The binder covered a mixed surface on its target, a polyketide cyclase/dehydrase: a hydrophobic helical patch, strands bearing polar and nonpolar side chains, and loops with aromatic and basic residues. All structures and outcomes described here were computed, and none was measured in an experiment.

Target sequence: MAGTTVVERTERIAATPEELQRRLADLPGWIDWSPWEGLDPDLHREYSGEPGTVGSSYAWSGNRKAGAGRMEVTAVDPDGVGIALDFTKPFRSTNAIRFVLTPEGDGTRVIWRMEGPRTLMTRLFNVEKLVGPDFEKGLRQLKQVVEG

Starting minibinder, 69 residues: NNSGISFALYAALNGLQVEPESDEEPKAMARRVARWLREYIRDYEDDPDSAGLVRAARRQLRKAERFLQ

Structure prediction before any mutation:
């Protein structure tokens, strides 16, 4: 645990783990719920591979708000979805995303967890507090899309 | 809404890796982040749709400036 920055948020969504798994692994479909949509109206987007499968990927390049980077689905399994998240602009970084899906009553408890490098700068700026609200917003938007 | 600044700022901060050799190394990193934040603010400070993002960037810039004092 030392040496990594962890951001984690949780939401309960009234849908099956299987439906949530499909939506989370579907990188083109993130446009419907991602908290990071709308940052650059001219965003360049590239998708590769079959949506929903390991190895499928999404690359973006945009303005200073959106930066540039890449996501790749690294795992799709009954209890979650893994995604590698690599930024290239404004600076390079590597991060590991895991969505954990746990049945809970007639719905699913969804944990959005991200691990990245722990540096003096991530501590100085309290990066966990900066990113956590994005995860909360994204999980709420996912809930709306799925339940509504 | 802070969504855009959080994402871009997280990327910038995660990308700064410099081997520490003295107290100046952390300040060199903070100067690079502060320069990026000033450019971010300059680009968007007159855009009313970015007002919340600019406020968040100014807040982070003040953290960097305090560290550099």
């Amino acid at each position: 645990m030392a040496g990594t920055t962890v951001v984690e948020r949780t939401e309960r969504i009234a849908a099956t783990p299987e439906e949530l798994q499909r939506r989370l692994a579907d990188l083109p479909g993130w446009i419907d719920w991602s908290p990071w949509e709308g940052l650059d109206p001219d965003l360049h987007r590239e998708y590769s591979g079959e949506p929903g499968t390991v190895g499928s990927s999404y690359a973006w390049s945009g303005n200073r708000k959106a930066g540039a980077g890449r996501m790749e689905v690294t795992a799709v399994d009954p209890d979650g979805v893994g995604i590698a998240l690599d930024f290239t602009k404004p600076f390079r970084s590597t991060n590991a995303i895991r969505f954990v899906l746990t049945p809970e009553g007639d719905g699913t408890r969804v944990i959005w967890r991200m691990e990245g490098p722990r540096t003096l700068m991530t501590r100085l700026f309290n990066v966990e507090k900066l990113v956590g609200p994005d995860f909360e917003k994204g999980l709420r938007q996912l809930k709306q899309v799925v339940e509504g | 809404n802070n969504s855009g600044i959080s994402f871009a700022l997280y990327a910038a901060l995660n990308g700064l890796q410099v081997e520490p050799e003295s107290d100046e190394e952390p300040k060199a990193m903070a100067r690079r982040v502060a320069r990026w934040l000033r450019e971010y603010i300059r680009d968007y400070e007159d855009d009313p749709d970015s007002a919340g993002l600019v406020r968040a960037a100014r807040r982070q810039l003040r953290k960097a400036e305090r560290f550099l004092q």

The binder's first helix lay against target residues Trp36, Phe87 and Asn95. Its second and third helices reached both the basic target pair Arg64 and Lys65 and the helical patch around Met121 and Phe125. Each design was made from, and compared with, the best binder so far, called the reference. All mutations were in the binder.

## Design 1: positions 6 and 15

With valine in place of Ser6 and aspartate in place of Gly15, computed binding went down sharply. Both original loop residues had only grazed the target, Ser6 at Asp134 and Gly15 at Phe91, Arg92 and Ser93. The mutant could not be placed reliably on the target, so its contacts offered no explanation, and neither mutation could be singled out.

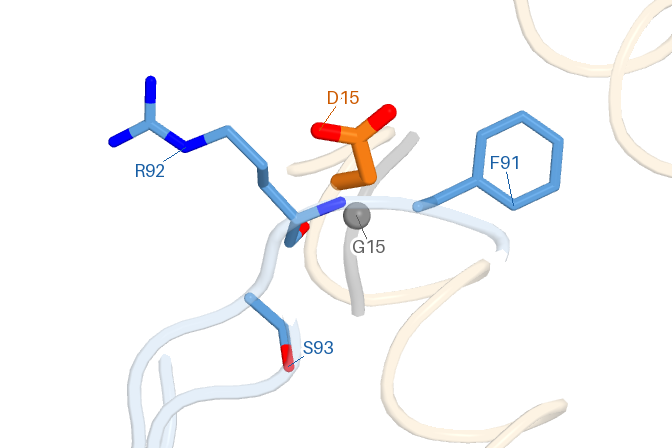
Aspartate in place of Gly15 near target Phe91, Arg92 and Ser93, with the old residue gray, the new one orange and the target blue. Here and below, any dashes link polar atoms that lie close in one sampled model; a bond that most other predictions lack is treated as absent in the text.

## Design 2: positions 12 and 50

Arginine in place of Ala12, together with alanine in place of Ser50, was predicted to impair binding severely. Ala12 had rested on target Phe91, and Ser50 had hydrogen-bonded to target Lys65. No dependable structure of the complex emerged. Crowding by the long arginine, loss of the serine hydroxyl, or both may have been responsible.

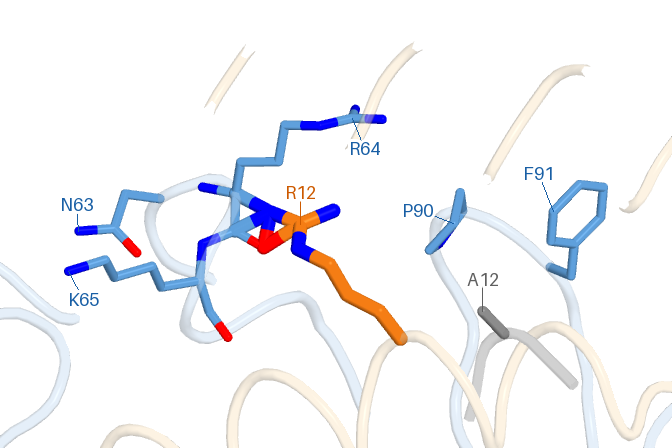
Arginine in place of Ala12, with target Asn63, Arg64, Lys65, Pro90 and Phe91.

## Design 3: position 30

Valine in place of Ala30 improved the modelled interface. The alanine, in the second helix, had scarcely reached target Met121, whereas valine packed against both Met121 and Leu124. Its extra methyl groups probably filled a gap beside these nonpolar side chains. This design became the reference.

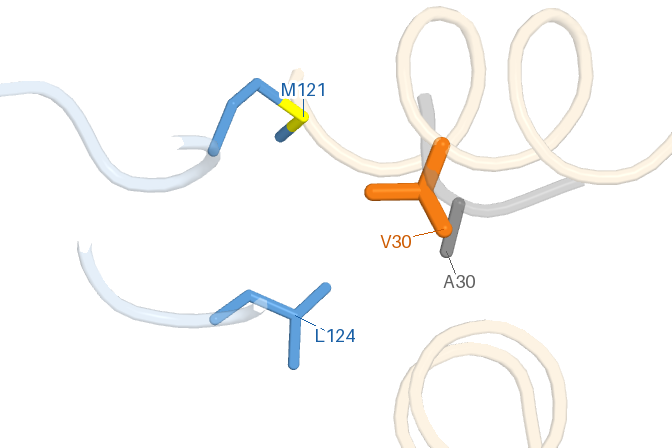
Valine in place of Ala30, with target Met121 and Leu124.

## Design 4: position 14

Serine in place of Asn14 left predicted binding about the same. In the first helix, asparagine had hydrogen-bonded to target Asn95, and the shorter serine bonded to target Ser93 instead. One polar contact may have stood in for the other. The reference kept Asn14.

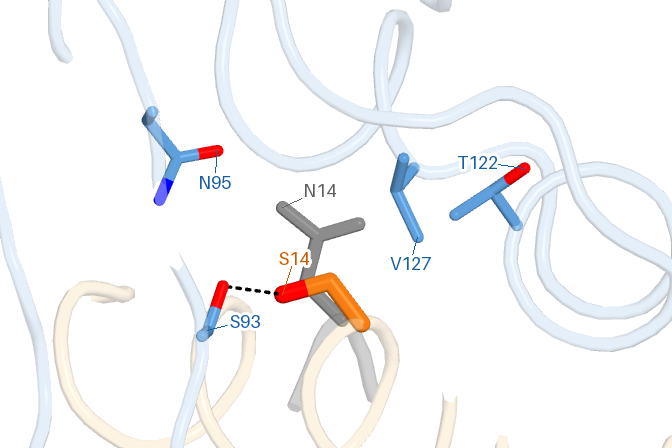
Serine in place of Asn14, with target Ser93, Asn95, Thr122 and Val127.

## Design 5: positions 17 and 39

Predicted binding was weaker with tyrosine in place of both Gln17 and Glu39. Loop residue Gln17 had touched target Pro117 and Thr119, and tyrosine retained only Thr119. In the second helix, Glu39 had formed a salt bridge with target Arg64, which the neutral tyrosine hardly met. Losing that charge pair was a plausible cost, although the mutations were not tested separately. Neither was kept.

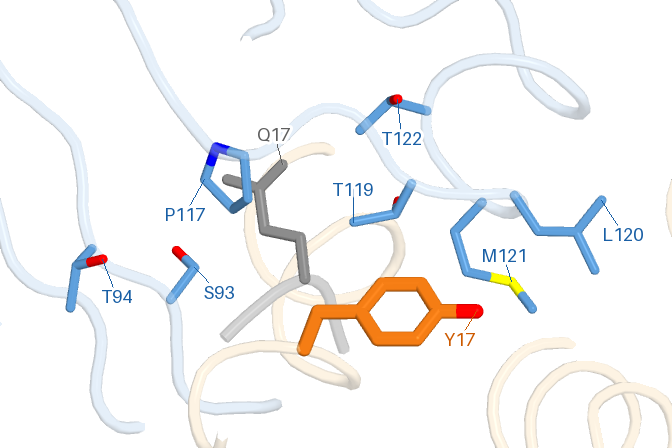
Tyrosine in place of Gln17, with target residues including Pro117 and Thr119.

## Design 6: positions 26 and 43

Tryptophan in place of Pro26 and glutamate in place of Asp43 were together predicted to stabilize the complex. Both lay in the second helix. Proline had contacted only target Leu120, while the broad indole ring also covered Met121 and Leu124. Glutamate preserved the salt bridge to target Arg64.

Elsewhere, binder Gln17 gained a hydrogen bond to the backbone of target Thr94, and binder Arg42 no longer sat near the like charge of Arg64. Any of these changes could have contributed, and both mutations entered the reference.

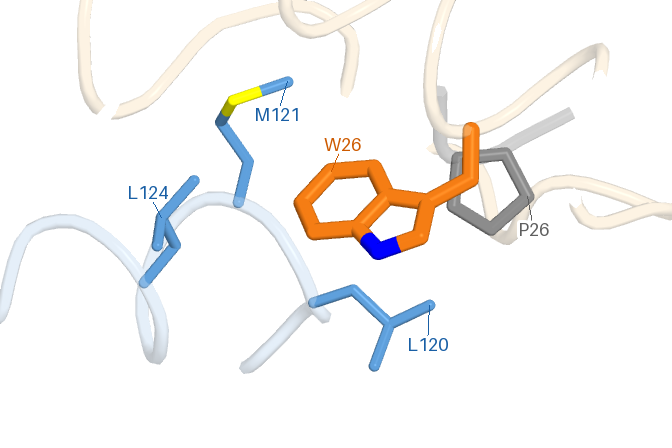
Tryptophan in place of Pro26, with target Leu120, Met121 and Leu124.

## Design 7: positions 13 and 29

With tyrosine in place of Leu13 and arginine in place of Met29, the modelled interface deteriorated greatly. Leu13, in the first helix, had lain against target Phe125, and tyrosine reached Val127 and Leu130 as well. Met29, in the second, had packed against target Met121, but arginine found no lasting partner. Both mutations brought polar groups to a hydrophobic patch, which may have outweighed the added contacts. The reference was unchanged.

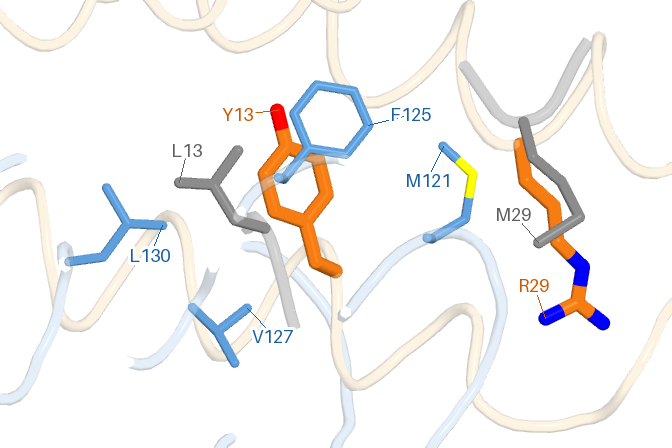
Tyrosine in place of Leu13 and arginine in place of Met29, with target Met121, Phe125, Val127 and Leu130.

## Design 8: positions 10 and 43

Glutamine in place of Tyr10, paired with tyrosine in place of Glu43, made predicted binding far weaker. From the first helix, Tyr10 had nestled among target Phe87, Met114, Val127 and Val131 while hydrogen-bonding to Asn95. Glu43 had paired with target Arg64. The mutant had no trustworthy placement and was dropped. Removing an aromatic anchor and a salt bridge together was the likely cause, though the share of each was unknown.

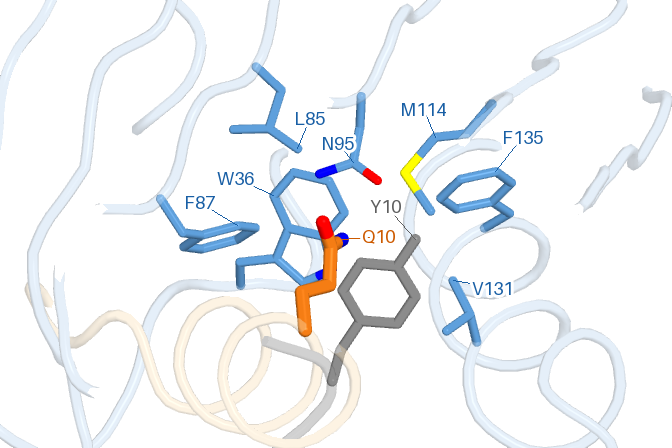
Glutamine in place of Tyr10, with target residues including Phe87, Asn95, Met114 and Val131.

## Design 9: position 8

Histidine in place of Ala8 was predicted to destabilize the complex. Both residues, in the first helix, touched target Lys65 and hydrogen-bonded to its backbone. With histidine, however, binder Ser6 lost its own bond to that backbone and its contact with target Leu39. The larger ring seemed to disturb a close fit, and alanine stayed.

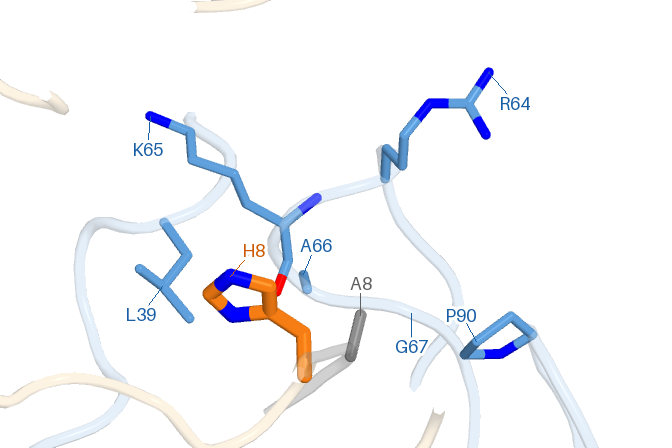
Histidine in place of Ala8, with target residues including Leu39, Arg64 and Lys65.

## Design 10: position 14

With valine in place of Asn14, computed binding hardly moved. The hydrogen bond to target Asn95 gave way to nonpolar packing against target Pro117 and Thr122. This position apparently bordered both kinds of surface and could use either. Asn14 remained in the reference.

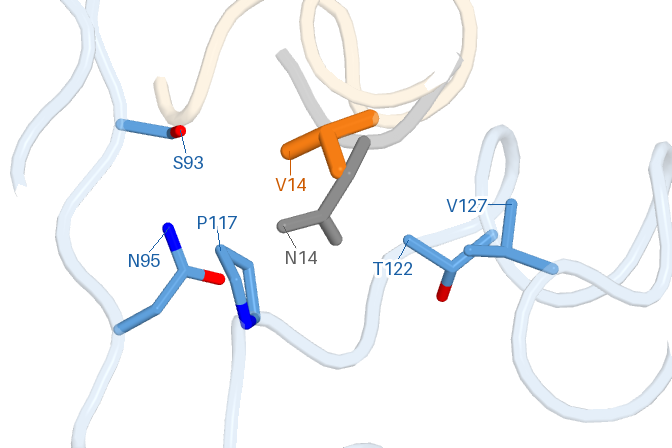
Valine in place of Asn14, with target residues including Asn95, Pro117 and Thr122.

## Design 11: position 6

Computed binding went down with tryptophan in place of Ser6. In the reference, serine touched target Leu39 and Lys65 and hydrogen-bonded to the Lys65 backbone. Tryptophan lay against target Leu130 instead, the binder shifted, and its Phe7 lost contact with target Trp60 and Met71. The bulky ring probably could not fit the original arrangement, and serine was retained.

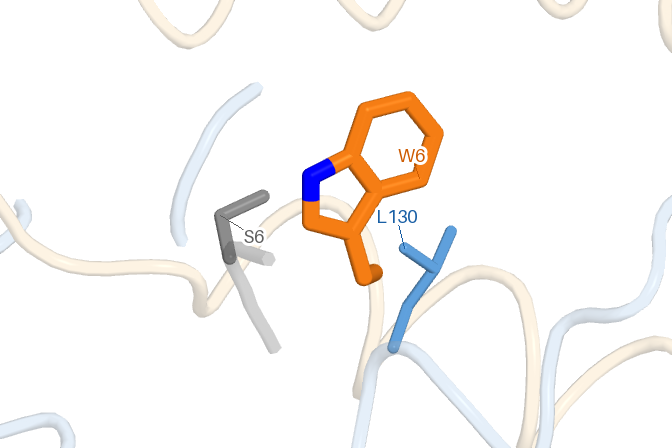
Tryptophan in place of Ser6 near target Leu130, with the old binder superimposed on the new pose.

## Design 12: position 53

Aspartate in place of Leu53 made little difference to predicted binding. Leucine, in the third helix, had leaned on target Lys65, and aspartate formed a salt bridge with it. Lysine offers both a hydrocarbon stem and a charged tip, so the two interactions may have been of similar value. The mutation was not carried forward.

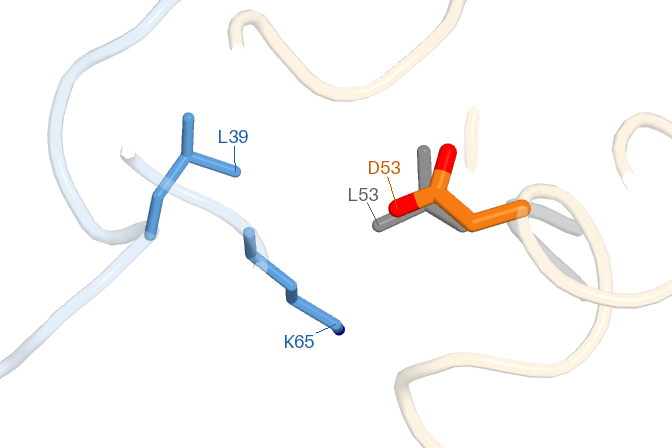
Aspartate in place of Leu53, with target Leu39 and Lys65.

## Design 13: positions 7 and 56

Proline in place of Phe7, with threonine in place of Ala56, was predicted to improve binding. Phenylalanine had contacted target Trp36, Trp60, Met71, Leu85 and Phe87, while the smaller proline met Trp36, Leu39 and Phe87. Position 56, in the third helix, had no persistent target contact before or after.

The contacts did not explain the gain. Proline often suits the beginning of a helix and may have steadied the first one, but an effect of threonine could not be excluded. Both joined the reference.

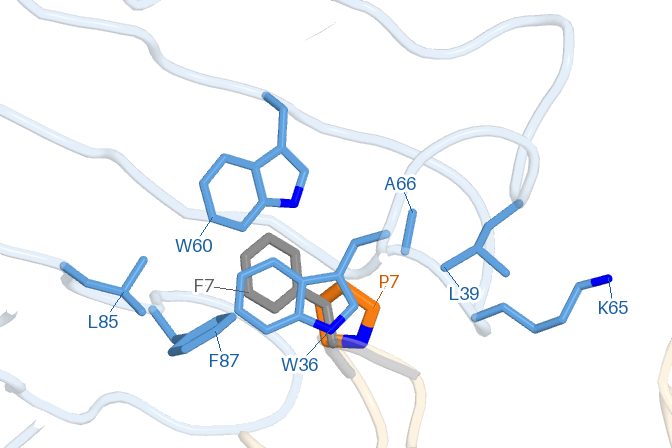
Proline in place of Phe7, with target residues including Trp36, Leu39, Trp60 and Phe87.

## Design 14: position 15

The modelled interface deteriorated with tyrosine in place of Gly15. Glycine had only brushed the target around Phe91. Tyrosine packed against Phe91, but binder Leu16 lost its own contact with that ring. The new side chain may have displaced its neighbour, or the loop may have needed glycine's backbone freedom. Glycine was kept.

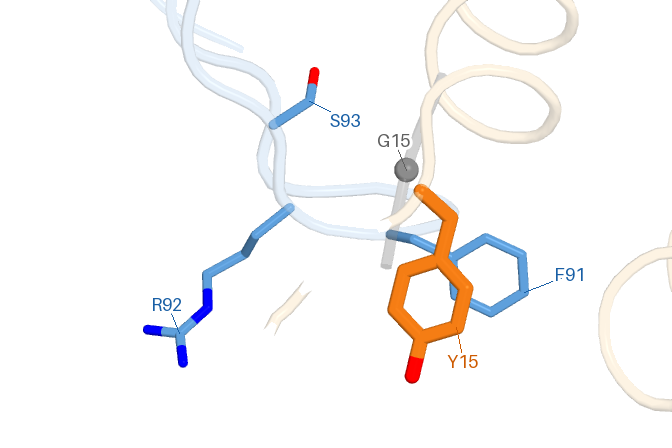
Tyrosine in place of Gly15, with target Phe91, Arg92 and Ser93.

## Design 15: position 14

Serine in place of Asn14, now in the newer reference, again left computed binding essentially level. It exchanged the hydrogen bond to target Asn95 for one to Ser93 and also touched Pro117. This supported the view that the asparagine's bond was replaceable. The reference stood.

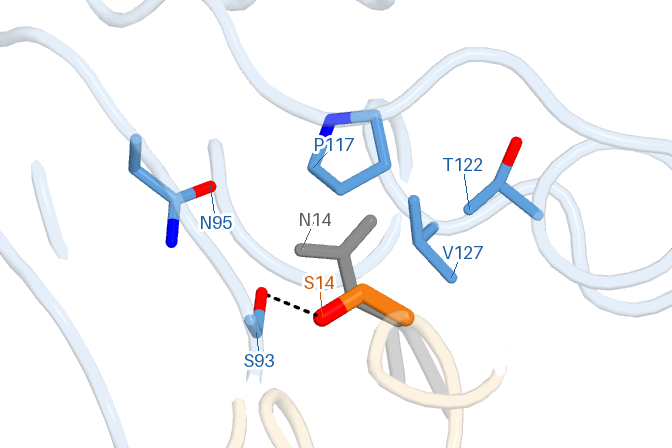
Serine in place of Asn14, with target residues including Ser93, Asn95 and Pro117.

## Design 16: positions 17 and 26

Histidine in place of Gln17 and phenylalanine in place of Trp26 had no clear effect on predicted binding. Glutamine had touched target Ser93 and Pro117 and hydrogen-bonded to Thr94, whereas histidine only skimmed Arg92 and Thr119. Phenylalanine preserved tryptophan's contacts with target Leu120, Met121 and Leu124. Either the glutamine contacts mattered little or other changes offset their loss. Neither mutation was adopted.

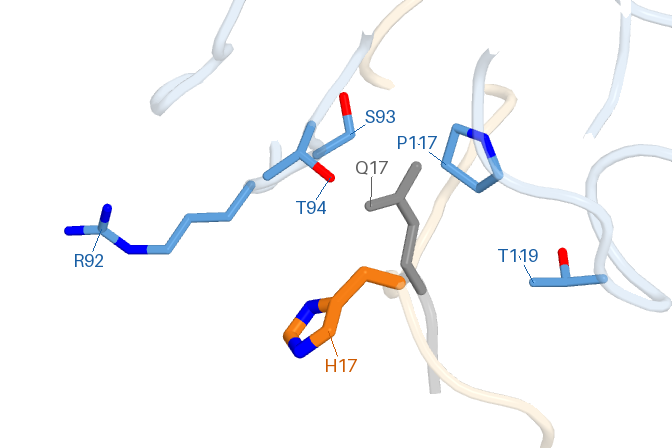
Histidine in place of Gln17, with target Arg92, Ser93, Thr94, Pro117 and Thr119.

## Design 17: position 26

With alanine in place of Trp26, computed binding went up. Tryptophan had spanned target Leu120, Met121 and Leu124, while alanine only just reached Leu120. Binder Glu19, however, now touched target Thr119, hydrogen-bonded to the Leu120 backbone and formed a salt bridge with Arg123. Removing the ring may have let this binder loop settle onto the target, more than repaying the lost packing. This design became the reference.

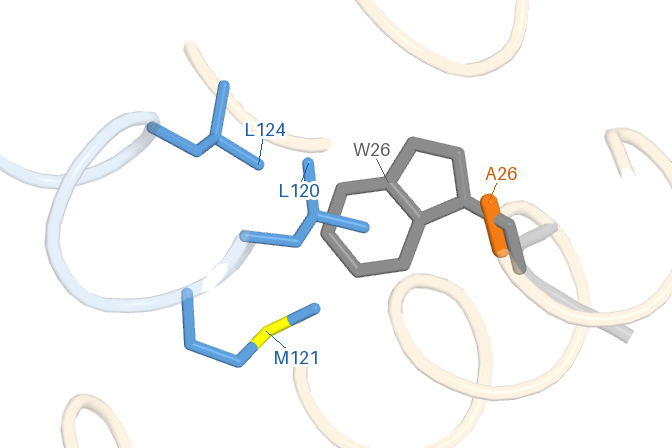
Alanine in place of Trp26, with target Leu120, Met121 and Leu124.

## Design 18: position 11

Arginine in place of Ala11 was predicted to destabilize the complex severely. Alanine had sat against target Phe87 and Pro90. Arginine kept the Phe87 contact and hydrogen-bonded to target Ser93, but binder Pro7 lost Phe87, Tyr10 stopped packing against target Asn95, and Asn14 lost its bond to it. The long, charged side chain probably unseated the first helix, and it was not kept.

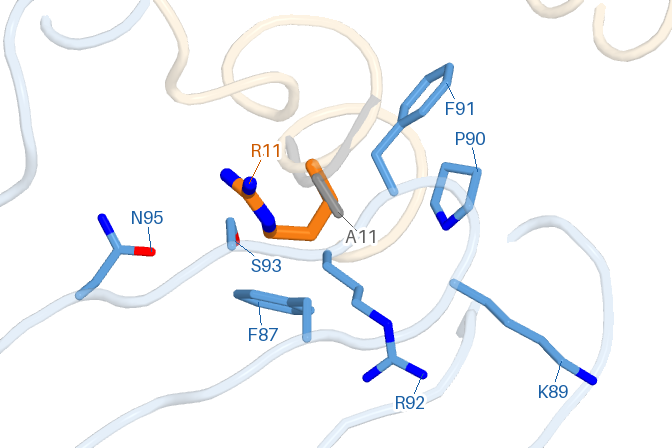
Arginine in place of Ala11, with target residues including Phe87, Pro90, Ser93 and Asn95.

## The final design

Design 17 was the best overall, with a confidently modelled interface and far stronger predicted binding than the start. It carried proline in place of Phe7, alanine in place of Pro26, valine in place of Ala30, glutamate in place of Asp43 and threonine in place of Ala56.

Final sequence: NNSGISPALYAALNGLQVEPESDEEAKAMVRRVARWLREYIREYEDDPDSAGLVRTARRQLRKAERFLQ

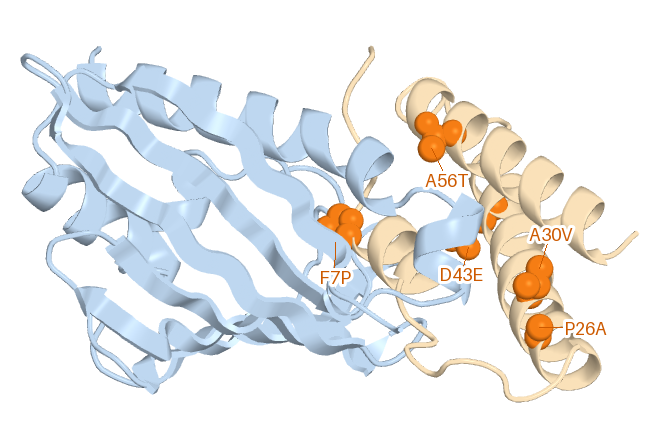
The final complex, with the target pale blue, the binder pale orange and side chains that differ from the start as orange spheres.

## What the predictions favored

The predictions favored a closely seated first helix, with binder Tyr10 offering an aromatic ring to target Phe87, Met114, Val127 and Val131 and a hydrogen bond to Asn95. Around it they favored small residues, since single bulky replacements of binder Ser6, Ala8, Gly15 and especially Ala11 weakened predicted binding. Proline at binder position 7 was part of a beneficial pair, and position 14 accepted asparagine, serine or valine.

Against target Met121, Leu124 and Phe125, the preferred binder side chains were nonpolar and moderate in size: Leu13, Met29 and Val30, of which only valine was tested alone. Nearby, at binder position 26, alanine outranked tryptophan. In the best model, binder Glu39 and Glu43 paired with target Arg64, Asp47 with target Lys65, and Glu19 with target Arg123.

The clearest thing to avoid was added bulk where the binder already lay close to the target. Paired mutations also argued, less directly, against bringing polar groups to the hydrophobic patch or giving up Tyr10 and the acidic partners of target Arg64.